The target is the addiction module toxin RelE from Fusobacterium.

Target sequence: MEIRYKNKRIRDICENEKKAIKKYNKIIAEKLIFSIEFLKNSKSLKDVADYNNFRLHELKYERKGQFAIDLGKTTGYRLIIEPVTVNKENEIISYESINIVEIMEVSNHYE

Starting nanobody, numbered sequentially along the chain: QLQLVESGGGLVQPGGSLRLSCEASGFTVSVNIMYWYRQAPGKQRELVAFIDKDGGTLYADSVKGRFTISRDNAKNTVYLQMNSLRPEDTAIYYCVTLILSDDDANRYWGKGTPVTVSS

Computed backbone of the complex, before any changes:
């Protein structure tokens, strides 16, 4: 799956293990690195949805259209992603049709 | 002191099978993410498969349904069962782990085991 980044800061954290450890901790960094590798090697968002440990779900309200991936069962951290749709009508008909995502942020569960 | 030793590579005919082994020392495979990478001549290294701490697995599309990653915690060993081998599977196969410390991250690579699929 193609991965895009909202900005340089989130790209640096996701692509550089030392920066991820420094920003968060060893446990979160490991889960983040795994998640990025999983996304890169997935065909589509369907593969992500089928991986139960991620607990993929769509966010509501101000983040509607974005999805969360768990960065470990008990960490409270999530990877926030947004499907990249080719044209305007944001209707997500099938997870299999989503093969490009943008990484928005890493967030803890208190947000 | 941390070591990854691959074995089980060799020459095999198309459609054949091989089982690669990766014996680890200096760390425990059951609590680390374990990877198989491969590198064909003149190409970049590519991920083949991984297994996470909870037993979750991922495979590259080119090997799905043909390769299976597994581990034996009692032997501290990771395996790659390769079935229905094709000439494009010809590569050096590397066992890899990611070890994280409080202020650093290091990938540890085995020496590799060569696999040649040719008639």

The structures and binding effects described here, however plausible, are computed predictions and not measurements.

The starting design serves as the template, the best design so far, and its CDR3 residue R107 forms salt bridges with the target's E17 and E37. Is the R107D mutant predicted to lose affinity?

Yes, predicted affinity is lost, and the template stays. The mutant cannot be placed reliably on the target. The swap puts a negative charge beside these glutamates, which probably turns attraction into repulsion.

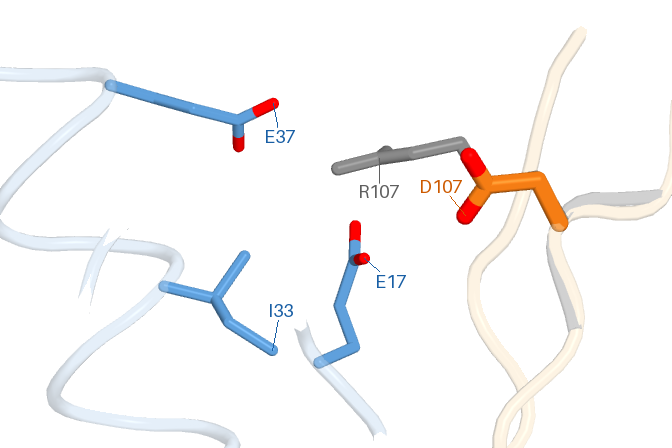
R107D laid onto the template's pose, with the old side chain gray, the new one orange, and target residues E17, I33 and E37 blue. In every panel, a dashed line is a polar contact in that particular model; a bond that most other predictions lack is treated as absent in the text.

In CDR2, D52 rests against the target's F34 and hydrogen bonds to its Y51. If D52G is introduced, is binding predicted to drop?

Yes, it is predicted to drop, so D52 is retained. The modelled complex is too uncertain to show new contacts. Glycine has no side chain to supply packing or a polar partner, and it may also loosen the loop.

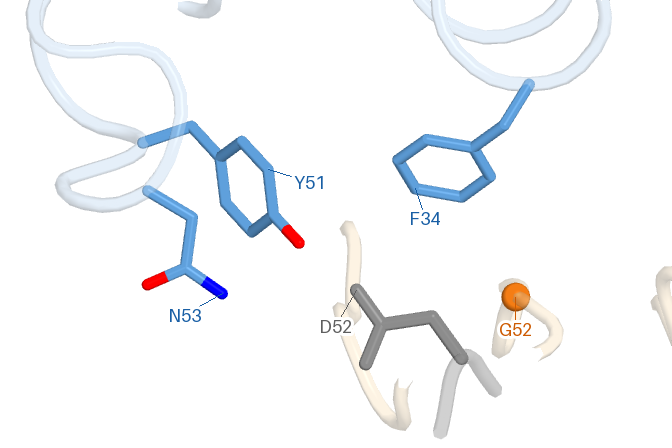
D52G with target residues F34, Y51 and N53.

F50, also in CDR2, lies against the target's F34 and F38. Is F50H expected to be affinity-enhancing, affinity-reducing or neutral?

Affinity-reducing, by prediction, and the swap is left behind. No dependable binding arrangement emerges. Histidine is smaller and more polar than phenylalanine, so it is probably a poorer match for these aromatic rings on the target's helix.

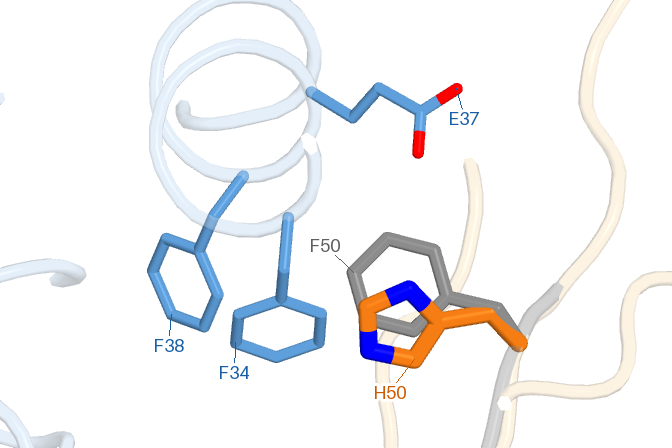
F50H laid onto the template's pose, beside target residues F34, E37 and F38.

L58 in CDR2 contacts the target's F38 and N41. Is computed binding increased, decreased or unchanged by L58F?

Greatly increased, and this mutant becomes the template. F58 keeps those neighbors and also reaches the target's S42. Elsewhere, salt bridges appear from binder D54 to target K31 and from binder D102 to target K26. The ring may fit this surface more closely than leucine does and help the rest of the binder settle.

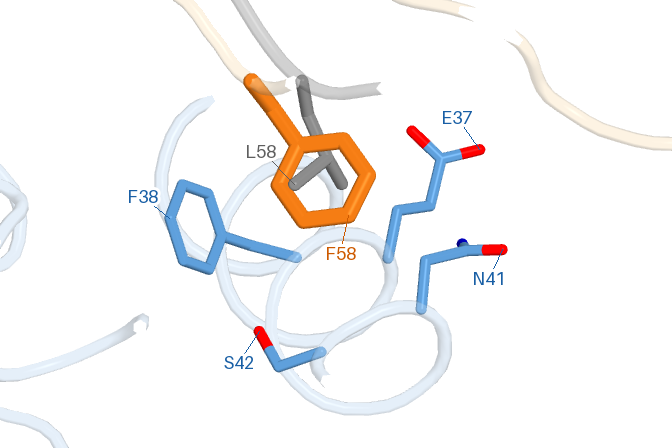
L58F with target residues E37, F38, N41 and S42.

L100 in CDR3 nestles among the target's I21, K26, A29 and E30. Where does the prediction put L100D: stronger binder, weaker binder or no change?

A much weaker predicted binder, so leucine stays. How the mutant would sit is unresolved. Aspartate probably gives up nonpolar contact with the target's I21 and A29 while bringing a like charge toward its E30, a cost that the nearby lysine does not seem to offset.

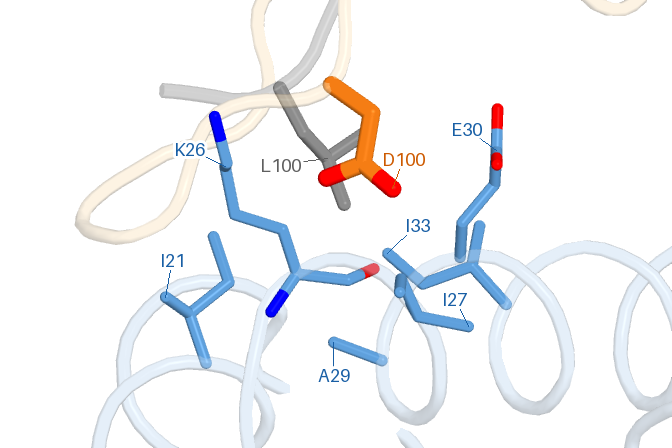
L100D laid onto the template's pose, among target residues I21, K26, A29 and E30.

Y35 in CDR1 leans on the target's E37 and hydrogen bonds to it. Does Y35R lose modelled affinity?

Yes, a great deal, and the template is unchanged. There is no trustworthy structure from which to read contacts. Although arginine could in principle pair with glutamate, it may be unable to reproduce the fit of tyrosine's rigid ring and hydroxyl.

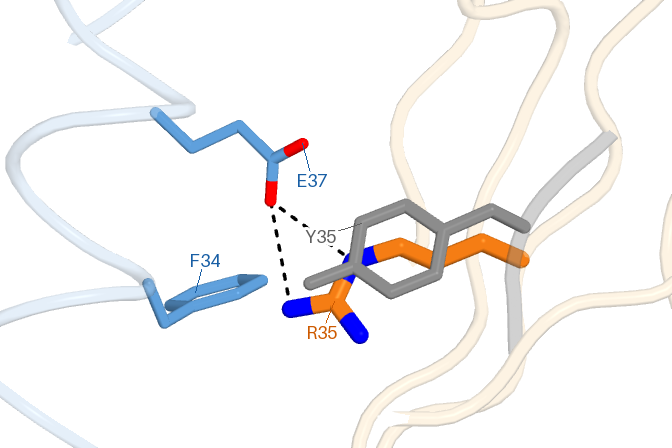
Y35R with target residues F34 and E37.

K53 in CDR2 makes a salt bridge with the target's E30. Suppose K53S is introduced: is binding predicted to fall?

No, it is predicted to rise, and K53S joins L58F in the template. Serine holds the same glutamate through a hydrogen bond. A short, neutral side chain may be cheaper to fix in place than lysine, and it avoids positive charge in the neighborhood of the target's K31.

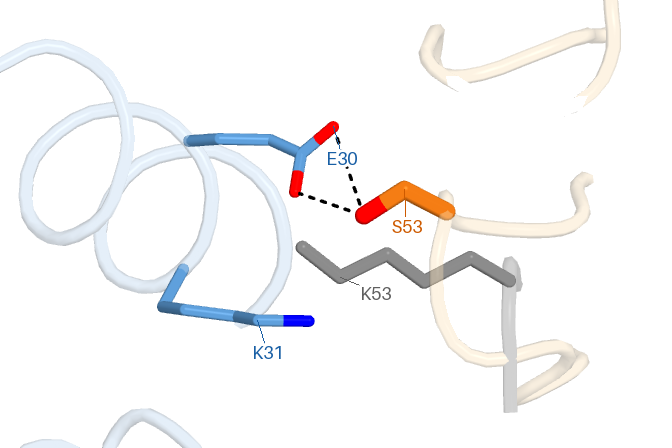
K53S with target residues E30 and K31.

In this template, F58 sits against the target's F38 and N41. Is F58L predicted to enhance affinity, reduce it or be neutral?

It sharply reduces predicted affinity, so F58 remains. Leucine touches the same target residues, and the partners alone therefore do not explain the gap. The result agrees with the earlier comparison of these side chains and suggests that the quality of the fit matters.

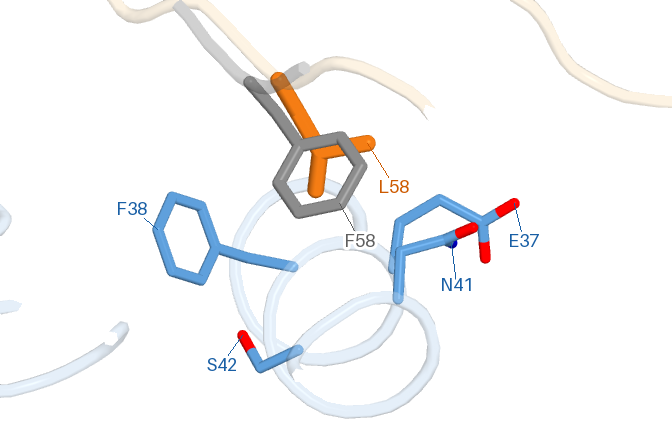
F58L with target residues E37, F38, N41 and S42.

The binder's D52 now forms a salt bridge with the target's K31 while still touching its F34. Does D52I leave expected binding increased, decreased or unchanged?

Decreased, and the swap is not kept. I52 contacts the target's E30 and F34 but cannot form the salt bridge. Binder I33 and L100 both gain contact with the target's I33, and binder S53 adds a backbone hydrogen bond to target E30. Meanwhile, binder I33 loses target F34, and binder F50 loses target F38. Taken with D52G, this suggests that aspartate's polar interactions matter and that nonpolar bulk does not replace them.

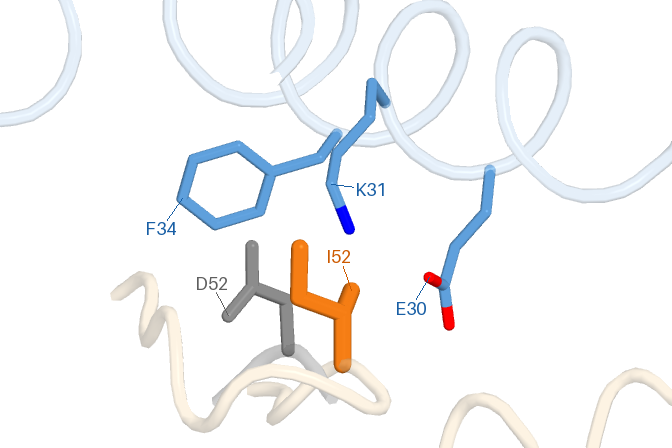
D52I with target residues E30, K31 and F34.

G56 in CDR2 only grazes the target's F34, Y51 and N53. Does G56E sort as a stronger predicted binder, a weaker one or no change?

A far weaker one, so glycine stays. Glutamate presses against these residues and hydrogen bonds to the target's Y51, yet the added contacts bring no net benefit. The site may be too tight for it, or the loop may need a backbone shape that glycine adopts most easily.

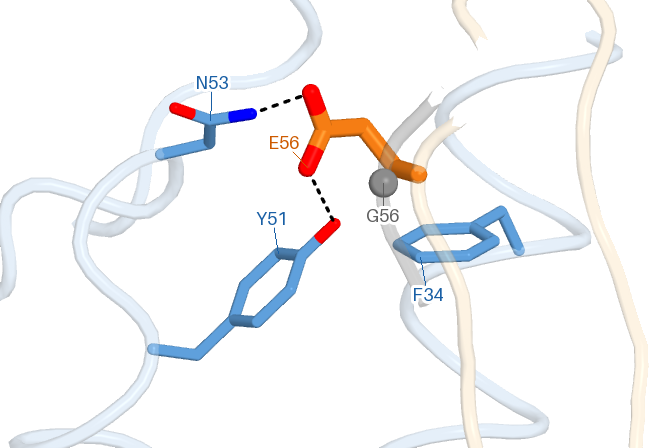
G56E with target residues F34, Y51 and N53.

V31 in CDR1 makes only faint contact with the target's E30. Is V31D computed to lose affinity?

No, computed affinity is roughly preserved, and the template keeps valine. Aspartate likewise hardly reaches that glutamate, while binder L100 picks up contact with target I33. The position is probably peripheral enough to tolerate a charge.

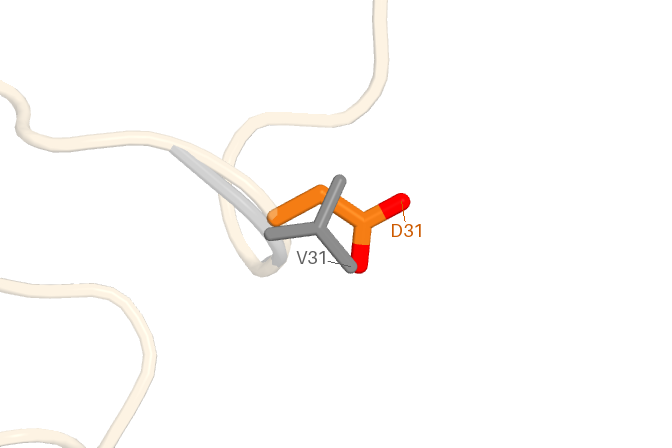
V31D, with no target residue close enough to be drawn.

The binder's F58 contacts the target's F38 and N41. Assuming F58N is introduced, is binding predicted to drop?

No, it is predicted to stay about level, and F58 is retained. Asparagine keeps those contacts and adds a hydrogen bond to the target's N41. Binder S53 gains a backbone hydrogen bond to target E30 and binder L100 reaches target I33, while framework residue L47 loses target N41. Asparagine's hydrogen bond, which leucine's side chain cannot make, may compensate for the missing ring.

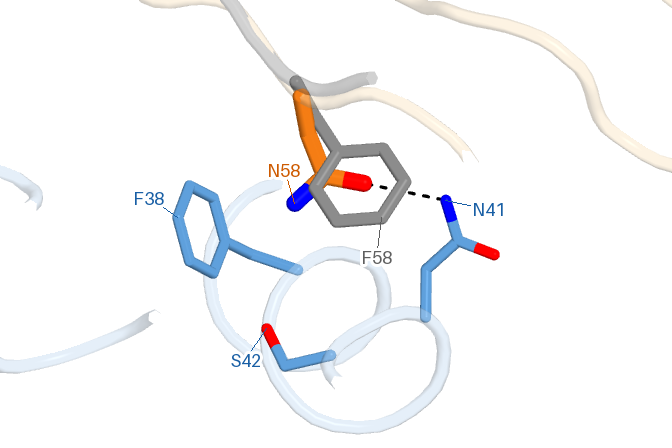
F58N with target residues F38, N41 and S42.

The binder's I33, in CDR1, is tucked against the target's E30 and F34. Is I33F modelled as affinity-enhancing, affinity-reducing or neutral?

Strongly affinity-reducing in the model, so isoleucine stays. The ring keeps those neighbors and also meets the target's own I33, so lost partners are not the explanation. Its bulk may crowd the helix and strain the surrounding fit.

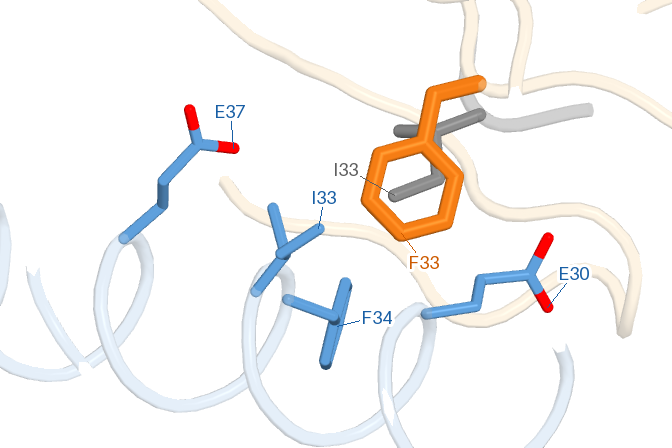
The binder's I33F swap with target residues E30, I33, F34 and E37.

D102 in CDR3 forms a salt bridge with the target's K26. Is predicted binding increased, decreased or unchanged with D102E?

Essentially unchanged, and the template keeps D102. Glutamate merely brushes the target's I21 and K26, without the salt bridge. A negative charge near the lysine may be enough even without close pairing.

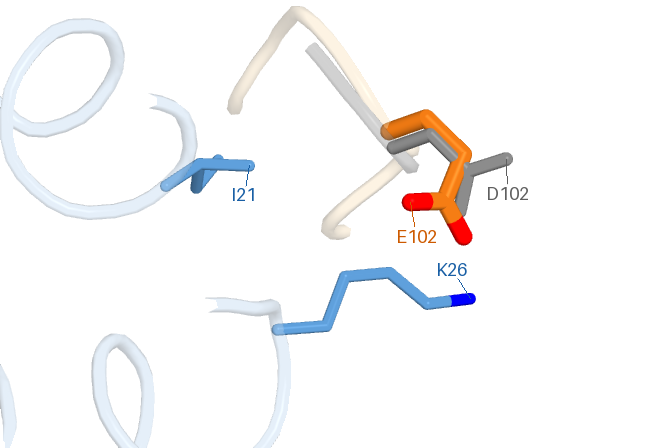
D102E with target residues I21 and K26.

The binder's G56 lies just within reach of the target's F34, Y51 and N53. Which prediction fits G56L: stronger binder, weaker binder or no change?

A much weaker predicted binder, and the swap is set aside. Leucine makes fuller contact with these residues, but binder I33 loses its contact with target F34. Since charged and nonpolar replacements fare similarly, size or backbone geometry is a likelier cause than charge.

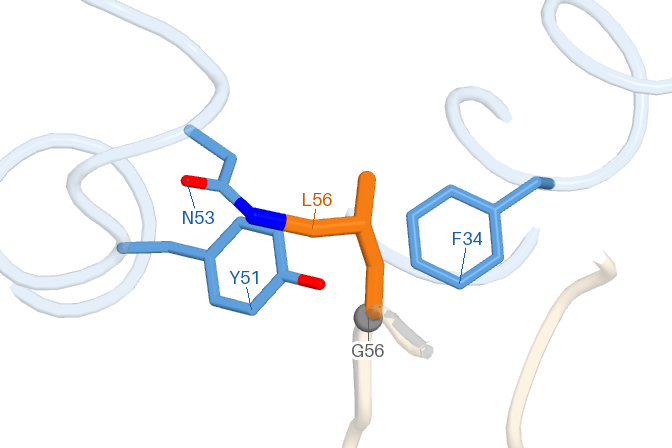
G56L with target residues F34, Y51 and N53.

T57 in CDR2 lightly touches the target's F34, F38 and Y51. Is T57A expected to lose affinity?

No, it gains predicted affinity and enters the template. Alanine's contact with those residues is just as light, while binder S53 gains a backbone hydrogen bond to target E30. The smaller side chain may let CDR2 settle, but that bond also appears in mutants that do not improve, so the contacts leave the gain largely unexplained.

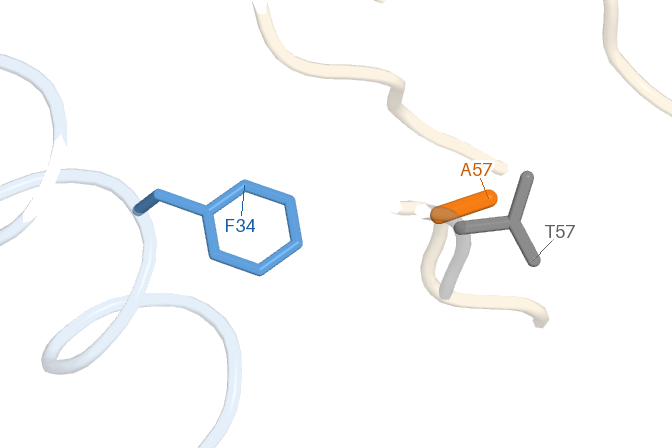
T57A with target residue F34.

The binder's D102 still has its salt bridge to the target's K26. If D102S is introduced, is binding predicted to drop?

Yes, it is predicted to drop, so D102 stays. Serine only skims the target's I21. D102E also gives up the salt bridge but holds level, which suggests that the loss of negative charge is what matters here.

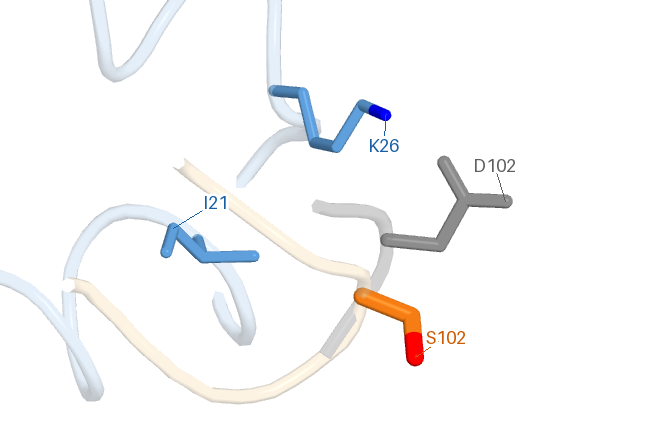
D102S with target residues I21 and K26.

Which design comes out best overall?

The K53S+T57A+L58F mutant, which is predicted to bind far better than the starting nanobody.

Its sequence: QLQLVESGGGLVQPGGSLRLSCEASGFTVSVNIMYWYRQAPGKQRELVAFIDSDGGAFYADSVKGRFTISRDNAKNTVYLQMNSLRPEDTAIYYCVTLILSDDDANRYWGKGTPVTVSS

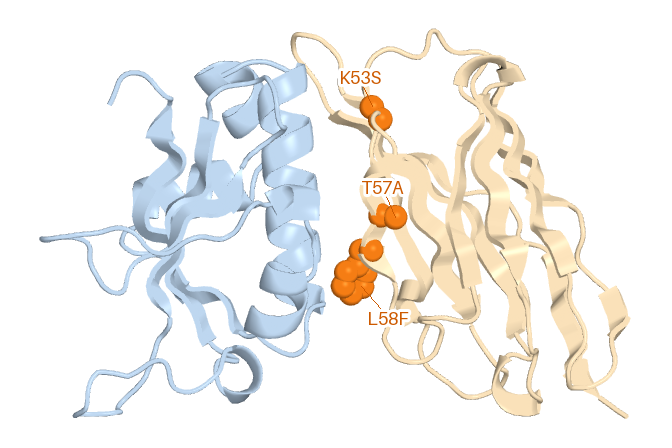
The whole final complex, with the target pale blue, the binder pale orange and the side chains that differ from the start as orange spheres.

What does this target want from a binder?

The predictions favor close packing on the helical surface around the target's F34, F38 and N41. On the binder, that means phenylalanine over histidine at 50, isoleucine over the bulkier phenylalanine at 33, and phenylalanine or a hydrogen-bonding asparagine over leucine at 58. Binder position 100 favors a nonpolar leucine against the target's I21 and A29.

Around this packing, they favor matched polar partners: binder R107 for target E17 and E37, binder Y35 for target E37, binder D52 for target K31, and an acidic residue at binder position 102 near target K26. The final model also has salt bridges from binder D54, D61, K64 and D104 to target K31, K43, D47 and K18, respectively, though no swap tests them.

Elsewhere in CDR2, small residues are favored: serine at 53, glycine at 56 and alanine at 57. The predictions argue against adding bulk at binder positions 33 or 56, placing aspartate at 100 or 107, putting arginine at 35, and removing the negative charge at 52 or 102.